# Shaping an antibody Fv against a type III secretion chaperone

A tyrosine on a β-strand, flanked by a tryptophan and a proline, is the landmark of this site on a type III secretion system chaperone from Hydrogenophaga. Nearby strands add aliphatic side chains, glutamines and a glutamate. All structures and outcomes here come from computation, and none has been measured experimentally.

The target sequence: MFRFATHDPRRHLVDWLAAMRCAWYPVALDVALNPSQDPGSLLAAQCKVGTETVLLQHDLENRPDHARVVCVLGPLPGPDPLPMLLSLLQGNLLIALRGRGAVLGLEAGADAVCLTDELCLAEGAEAAFRVRLRHLASQAERWRRGLLFPEAWS

The starting Fv: VH: QVQLVQSGGEVKKPGASVKVSCKASGYNFKNGLLSWVRQAPGQGLEWMGWILFYNGETNYEQKFQGRVTMTTDTSTGTAYMELRSLTSDDTAVYYCARERVRLRGYRLGFTFDVWGQGTTVTVSS VL: DIQLTQSPDSLAVSLGERATINCKSSQSLLYYSGSYNSLAWYQQKPGQPPKLLIYWATTRESGVPDRFSGSGSGTDFTLTISSLQAEDVAVYYCQQFDQFPLTFGGGTKVDIK

This is the structural model for those sequences.
Amino acid sequence: MFRFATHDPRRHLVDWLAAMRCAWYPVALDVALNPSQDPGSLLAAQCKVGTETVLLQHDLENRPDHARVVCVLGPLPGPDPLPMLLSLLQGNLLIALRGRGAVLGLEAGADAVCLTDELCLAEGAEAAFRVRLRHLASQAERWRRGLLFPEAWS
Amino acid sequence: QVQLVQSGGEVKKPGASVKVSCKASGYNFKNGLLSWVRQAPGQGLEWMGWILFYNGETNYEQKFQGRVTMTTDTSTGTAYMELRSLTSDDTAVYYCARERVRLRGYRLGFTFDVWGQGTTVTVSS
Amino acid sequence: DIQLTQSPDSLAVSLGERATINCKSSQSLLYYSGSYNSLAWYQQKPGQPPKLLIYWATTRESGVPDRFSGSGSGTDFTLTISSLQAEDVAVYYCQQFDQFPLTFGGGTKVDIK
Repeated sequence: MFRFATHDPRRHLVDWLAAMRCAWYPVALDVALNPSQDPGSLLAAQCKVGTETVLLQHDLENRPDHARVVCVLGPLPGPDPLPMLLSLLQGNLLIALRGRGAVLGLEAGADAVCLTDELCLAEGAEAAFRVRLRHLASQAERWRRGLLFPEAWS
Repeated sequence: QVQLVQSGGEVKKPGASVKVSCKASGYNFKNGLLSWVRQAPGQGLEWMGWILFYNGETNYEQKFQGRVTMTTDTSTGTAYMELRSLTSDDTAVYYCARERVRLRGYRLGFTFDVWGQGTTVTVSS
Repeated sequence: DIQLTQSPDSLAVSLGERATINCKSSQSLLYYSGSYNSLAWYQQKPGQPPKLLIYWATTRESGVPDRFSGSGSGTDFTLTISSLQAEDVAVYYCQQFDQFPLTFGGGTKVDIK
């Protein structure tokens, strides 16, 4: 008897978002910028996790097995961003040394500091998905309070 | 063709309720947001709230919280907006509108690209 | 709540001339140091529902003529009709989508002089 693997990452994501009471939307694509991508293949959700607002994105066409998760932390500081950039690099190393998968970075075009992760949408991954989402929000809160990028790193 | 077709106009007395329907067709409405926006005579536009067709989740503007109820019937593609305890200040044209979600970078944008024809509700003593 | 103030309340412009409509936001609609402003413009002709013209302050909706352009950033925004046509007689509204509740400006009526 063959066992068919039922793999529907979009359905998994939608079911998990519903369980979290998190609204999600198909994203209207700019046809001029995305002429070959199937309309409705991109999904976005904005969820409140603890005190943080987290943006989730799922690109069914190009990255079907993972959702991108982003917490926007704030802008690069005014005239001299170098100390912040060094702190981001140090923060990434600390996150990695703790066995975490989240990444600090900059979103191109907006110069916004972001904390990102990629969350697996495989069958049975809901518990891991929730844990990593809560962890991302916790890390974002600590950044805002200066725990990841304190003046003590100067 | 994408359409939102609303129920006909109504005349109500103060203290009554009104329920306006909006039938969506020509697009995948089951995953979409539908907003209600009203316009009093000679006045601007006022956002009342939205409802998600698929699960009935709502977000009401504070002014209407407690007086408005938005519902959907996904089998027919119809949304409903009920406004209770009417006063003369509720006299307006009520629109349903498809809320289009746009994404630029990590920023969501909410615009209204398809509108129903409007339903006139008149509240008079 | 974010308040949007439009000016003027009405204007009359000769056919083929430039019409300029202003919208001022009580809070900045600019997201960080990028160029993304959470503002849209709508046209409403008599007896009709509104029609989306511009979003992200400057991006023209598909099918909207080139004579319509949006500009501005932060708190101050402008809709310009470069060469007014007879069919452009309408009331124009700005709308912010930076935060809920979504809010609209009070409108600017454009007529032919």

Numbering is sequential along each chain, and antibody residues are marked VH or VL. At the outset, VH L33, V101, L108 and F110 surround the target's Y25, and VH Y54 lies against its W24. CDR-H3 reaches across the strands, while CDR-L1 covers the target around V72 and A112. Each mutant is built on the incumbent, the best design so far, and compared with it.

## VH L52E, L103E, F110Y and VL G34S

With VH L52E, L103E, F110Y and VL G34S together, predicted affinity decreases sharply. No reliable pose emerges, so only the old contacts can guide us. VH L103 packs against target Q57 and VH F110 against target Y25, while the other positions merely graze the surface. Making these side chains more polar may spoil their packing, but no single change can be blamed.

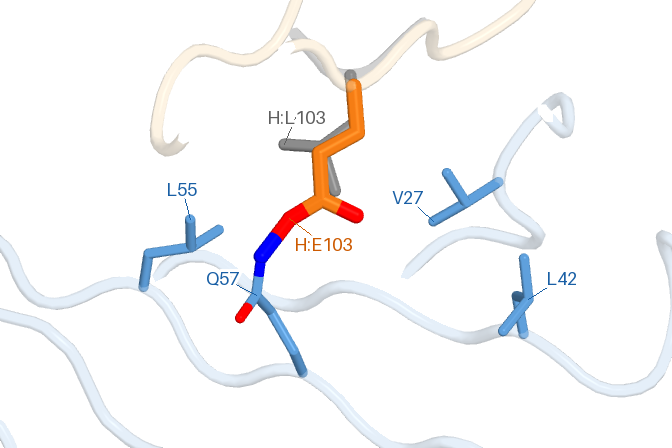
VH L103E near target V27, L55 and Q57, with the old side chain gray, the new one orange and target residues blue. In every panel, a dashed line is a polar contact in that particular model; a bond that most other predictions lack is treated as absent in the text.

## VH L52R

VH L52R increases predicted affinity. The leucine in CDR-H2 only brushes target W24, whereas arginine packs against it and hydrogen-bonds to its backbone. The longer side chain probably helps by offering both a surface for the indole and a donor for the main chain. This mutant becomes the incumbent.

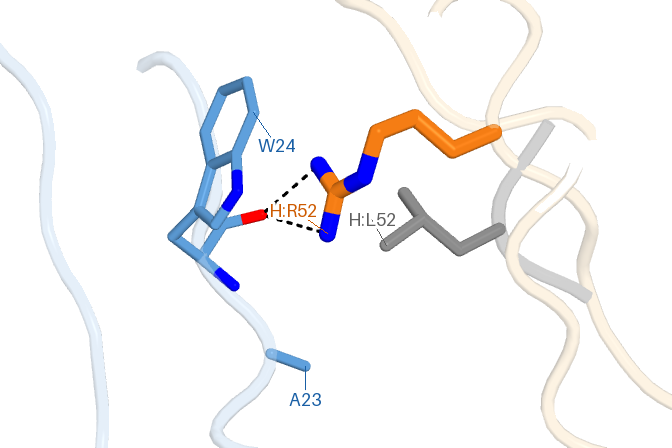
VH L52R beside target A23 and W24.

## VH Y54F, R100K, L103R and Y106S

Combining VH Y54F, R100K, L103R and Y106S brings a large decrease in predicted affinity. The original residues meet target W24, A28, Q57 and the L55/V70 patch, respectively, so much of the interface is disturbed at once. The mutant has no dependable pose, and the effects cannot be separated.

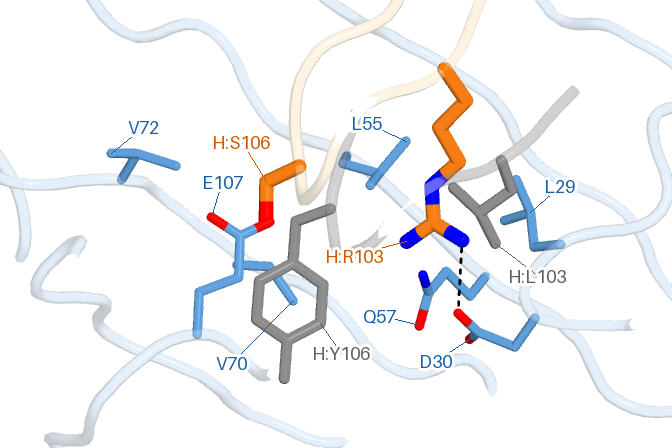
VH Y106S and L103R among target L55, Q57, V70, V72 and E107.

## VH L103S

On its own, VH L103S decreases predicted affinity steeply. Leucine rests against target Q57, and with serine the complex cannot be modelled with confidence. I infer that this part of CDR-H3 needs nonpolar bulk, which can pack even against a glutamine. Losing this leucine might also account for the earlier decreases.

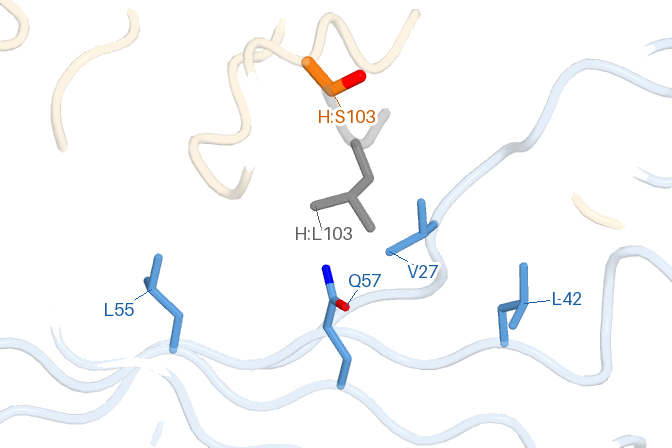
VH L103S with target V27, L42, L55 and Q57.

## VL S33M

Predicted affinity is essentially unchanged by VL S33M. In the incumbent, this CDR-L1 serine just skims target D111. Methionine packs against target A112, but VH R100 loses its contact with target A28, so gain and loss may cancel. The serine stays.

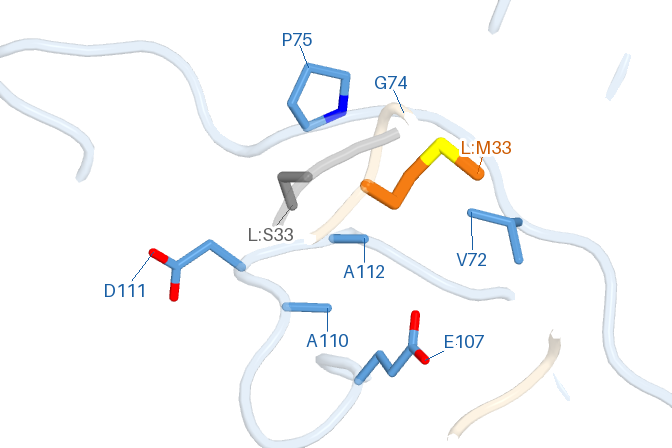
VL S33M near target P75, A110, D111 and A112.

## VL S33P

VL S33P leaves predicted affinity about where it is. Proline trades the faint contact with target D111 for packing on target P75. Its neighbours adjust: VL Y31 picks up target V72, and VL Y32 gains a hydrogen bond to target E107 while leaving G74. The loop seems to have several comparable ways of sitting here, and the incumbent stands.

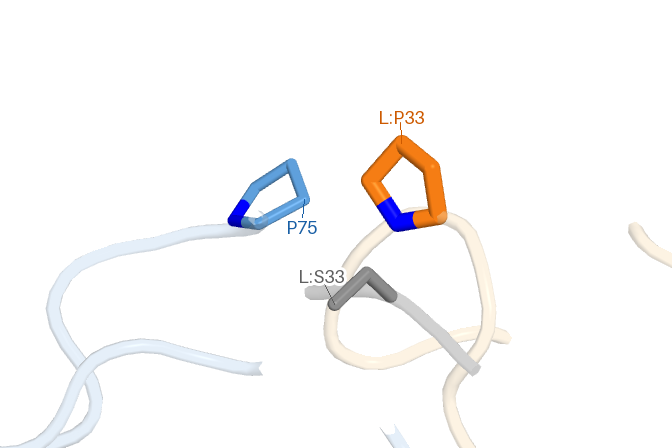
VL S33P beside target P75, with the old binder superposed on the new pose.

## VH R52N, G105N, Y106P and VL G34Y

For VH R52N, G105N, Y106P and VL G34Y, the decrease in predicted affinity is large. No trustworthy pose remains. Asparagine lacks the reach that VH R52 uses at target W24, and proline has no amide hydrogen for the backbone bond that VH Y106 makes to target E107. Replacing the glycines could also strain the loops. Any of these might contribute.

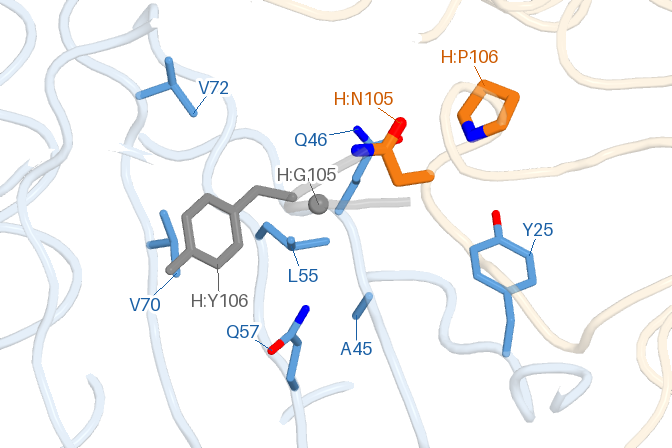
VH Y106P and G105N near target Q46, L55, Q57 and V70, with the mutant superposed on the earlier design's pose.

## VH R52W, Y54E, V101L and Y106F

The mutant carrying VH R52W, Y54E, V101L and Y106F shows a steep decrease in predicted affinity. Both CDR-H2 residues on target W24 are replaced, as is VH V101, which packs on target Y25 and pairs its backbone with A28. VH Y106F removes only a hydroxyl, but with no convincing pose and so many accompanying changes, it cannot be judged separately.

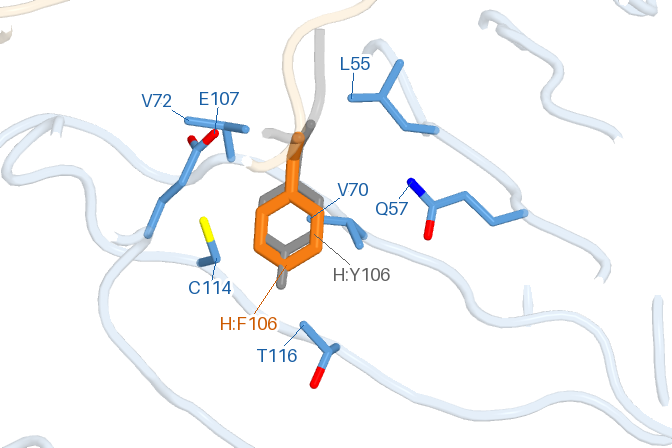
VH Y106F with target L55, V70, V72, E107 and C114.

## VH Y106H

VH Y106H makes little difference to predicted affinity. Histidine keeps the packing on target L55, V70 and E107 and the backbone hydrogen bond to E107, giving up only C114. Apparently the full tyrosine ring is dispensable, and a smaller polar residue can serve. The incumbent keeps tyrosine for now.

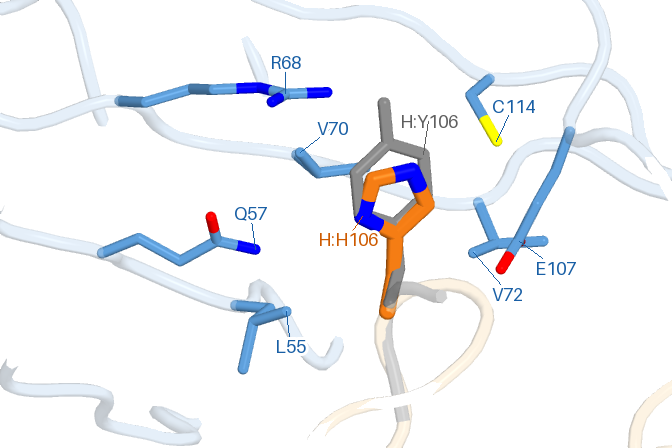
VH Y106H among target L55, R68, V70, E107 and C114.

## VH L33F

Predicted affinity decreases with VH L33F. Both leucine and phenylalanine at this CDR-H1 position pack against target Y25, so the contacts do not explain the loss. The rigid ring may fit less comfortably among the other side chains around that tyrosine. Leucine is retained.

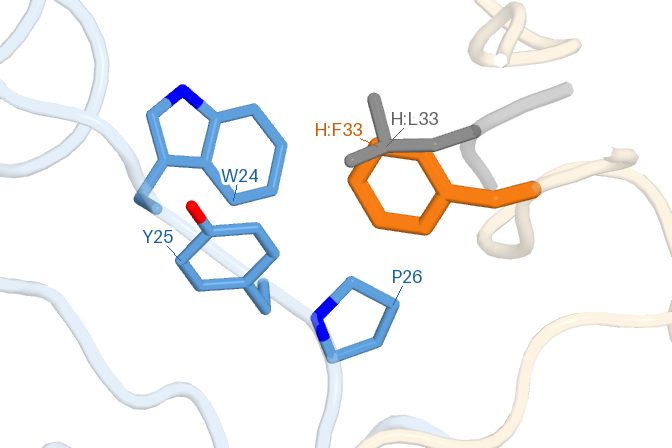
VH L33F beside target W24, Y25 and P26.

## VH L103V

VH L103V causes a large decrease in predicted affinity. Valine packs on target V27 instead of Q57, and VH Y106 loses its contact with target L55. Taken with the serine mutant, this suggests that hydrophobicity alone is insufficient: leucine's length and shape probably help seat the rest of CDR-H3.

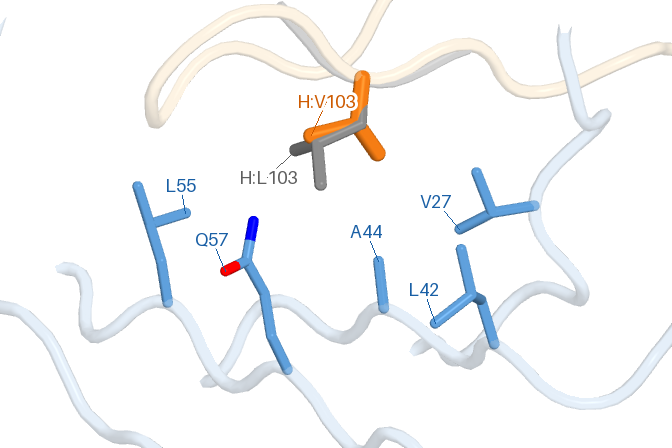
VH L103V with target V27, A44, L55 and Q57.

## VH L108R

With VH L108R, predicted affinity decreases drastically. Leucine nestles among target Y25, A44, Q46 and L55, while the arginine mutant has no credible pose. That hollow offers no acidic partner, so a long, charged side chain is probably costly to bury there.

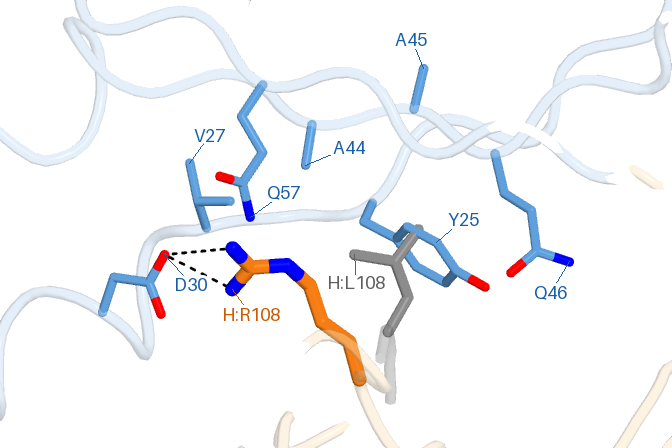
VH L108R near target Y25, A44, Q46 and Q57.

## VH R102T and VL Y36N

Together, VH R102T and VL Y36N increase predicted affinity. VH R102 has no persistent target contact, and threonine lightly touches target V27 and A28. VL Y36 grazes target E107 and A108, and asparagine withdraws from them. Meanwhile VL S33 gains a hydrogen bond to target D111.

Trimming bulky, poorly engaged side chains may let the loops settle, though neither change can take the credit individually. Both pass into the new incumbent.

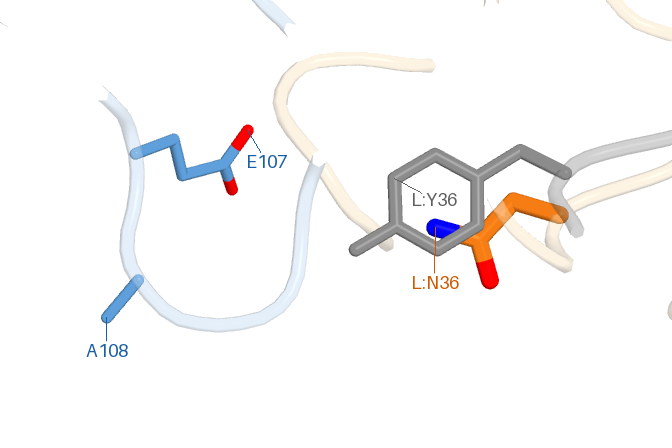
VL Y36N beside target E107 and A108.

## VH N31G, R52F, V101Y and VL G34P

Predicted affinity decreases heavily for VH N31G, R52F, V101Y and VL G34P, and the pose becomes uncertain. The first two changes remove side chains that engage target W24. The third puts a large ring where valine fits against target Y25, and the last constrains CDR-L1 at a position without steady contact. The cause remains unresolved.

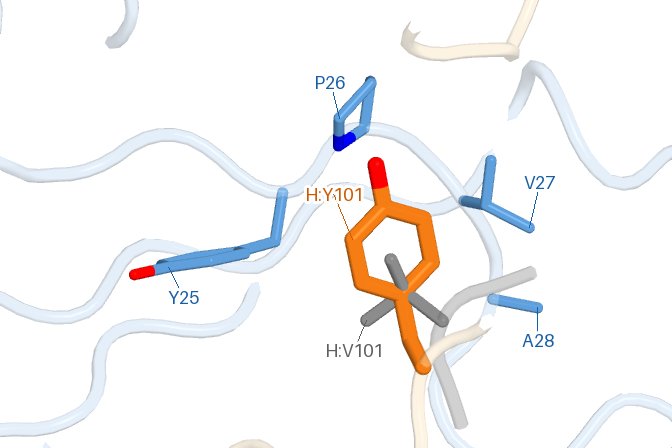
VH V101Y along target Y25, P26, V27 and A28.

## VH N28H

VH N28H has no appreciable effect on predicted affinity. Neither asparagine nor histidine at this CDR-H1 position makes lasting contact with the target, which fits the neutral result. The incumbent is unchanged.

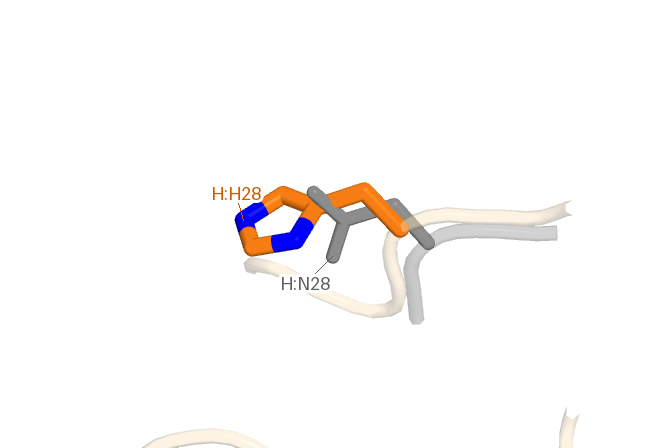
VH N28H, with no target residue close enough to draw.

## VH N28H, Y106N and VL A57G, F100W

Combining VH N28H and Y106N with VL A57G and F100W increases predicted affinity. Just before this change, VH Y106 packs on target L55, V70, V72, E107 and C114. Asparagine gives up V72 and C114, but hydrogen-bonds to E107 through both its backbone and its side-chain amide, a good partner for a carboxylate.

VH position 28 and VL position 57 stay clear of the target, and VL W100 only brushes target Y25, as phenylalanine does. VH Y106N is therefore the most plausible contributor, although it is never tested alone. All four changes are kept.

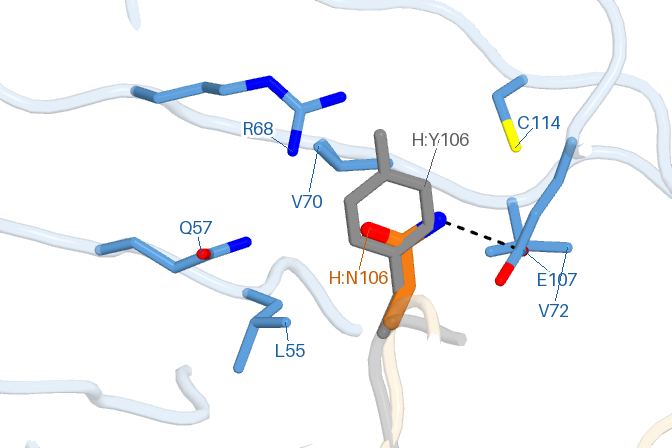
VH Y106N among target L55, Q57, V70 and E107.

## What this target wants from a binder

That last mutant is the best design overall, with a confidently modelled interface and a large increase in predicted affinity over the start. It carries VH N28H, L52R, R102T and Y106N, plus VL Y36N, A57G and F100W.

The final Fv: VH: QVQLVQSGGEVKKPGASVKVSCKASGYHFKNGLLSWVRQAPGQGLEWMGWIRFYNGETNYEQKFQGRVTMTTDTSTGTAYMELRSLTSDDTAVYYCARERVTLRGNRLGFTFDVWGQGTTVTVSS VL: DIQLTQSPDSLAVSLGERATINCKSSQSLLYYSGSNNSLAWYQQKPGQPPKLLIYWGTTRESGVPDRFSGSGSGTDFTLTISSLQAEDVAVYYCQQFDQWPLTFGGGTKVDIK

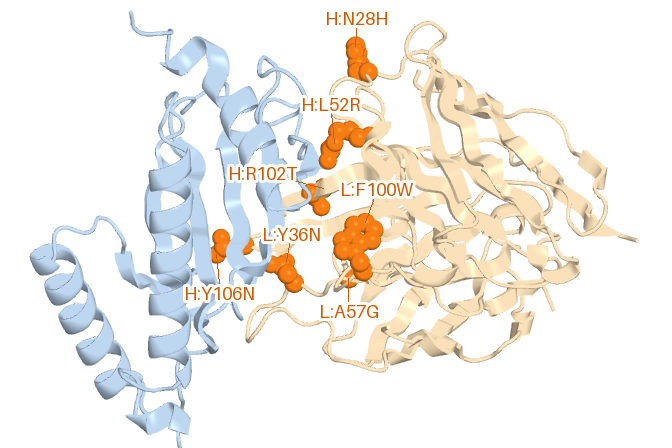
The final complex, with the target pale blue, the binder pale orange and side chains that differ from the start as orange spheres.

The predictions favor a snug nonpolar surround for target Y25, supplied by VH L33, W50, V101, L108 and F110, with VH V101 also pairing backbones with target A28. At target W24 they favor the long, hydrogen-bonding VH R52, alongside VH N31 and Y54. Across the strands, they prefer leucine at both VH 103 and VH 108.

VH 106 can be smaller and polar, and in the best model it covers target L55 and V70 while hydrogen-bonding to E107. CDR-L1 completes the interface: VL Y31 bonds to target E107, VL Y32 lies over target V72, G74, P75 and A112, and VL S33 bonds to the backbone of target A110. That serine can give way to methionine or proline with little predicted effect.

The predictions argue against shortening VH L103, putting arginine at VH 108 or enlarging VH L33 to phenylalanine. They also counsel caution in replacing several contact residues at once, since every combination that alters VH position 52, 101 or 103 loses much of its predicted affinity.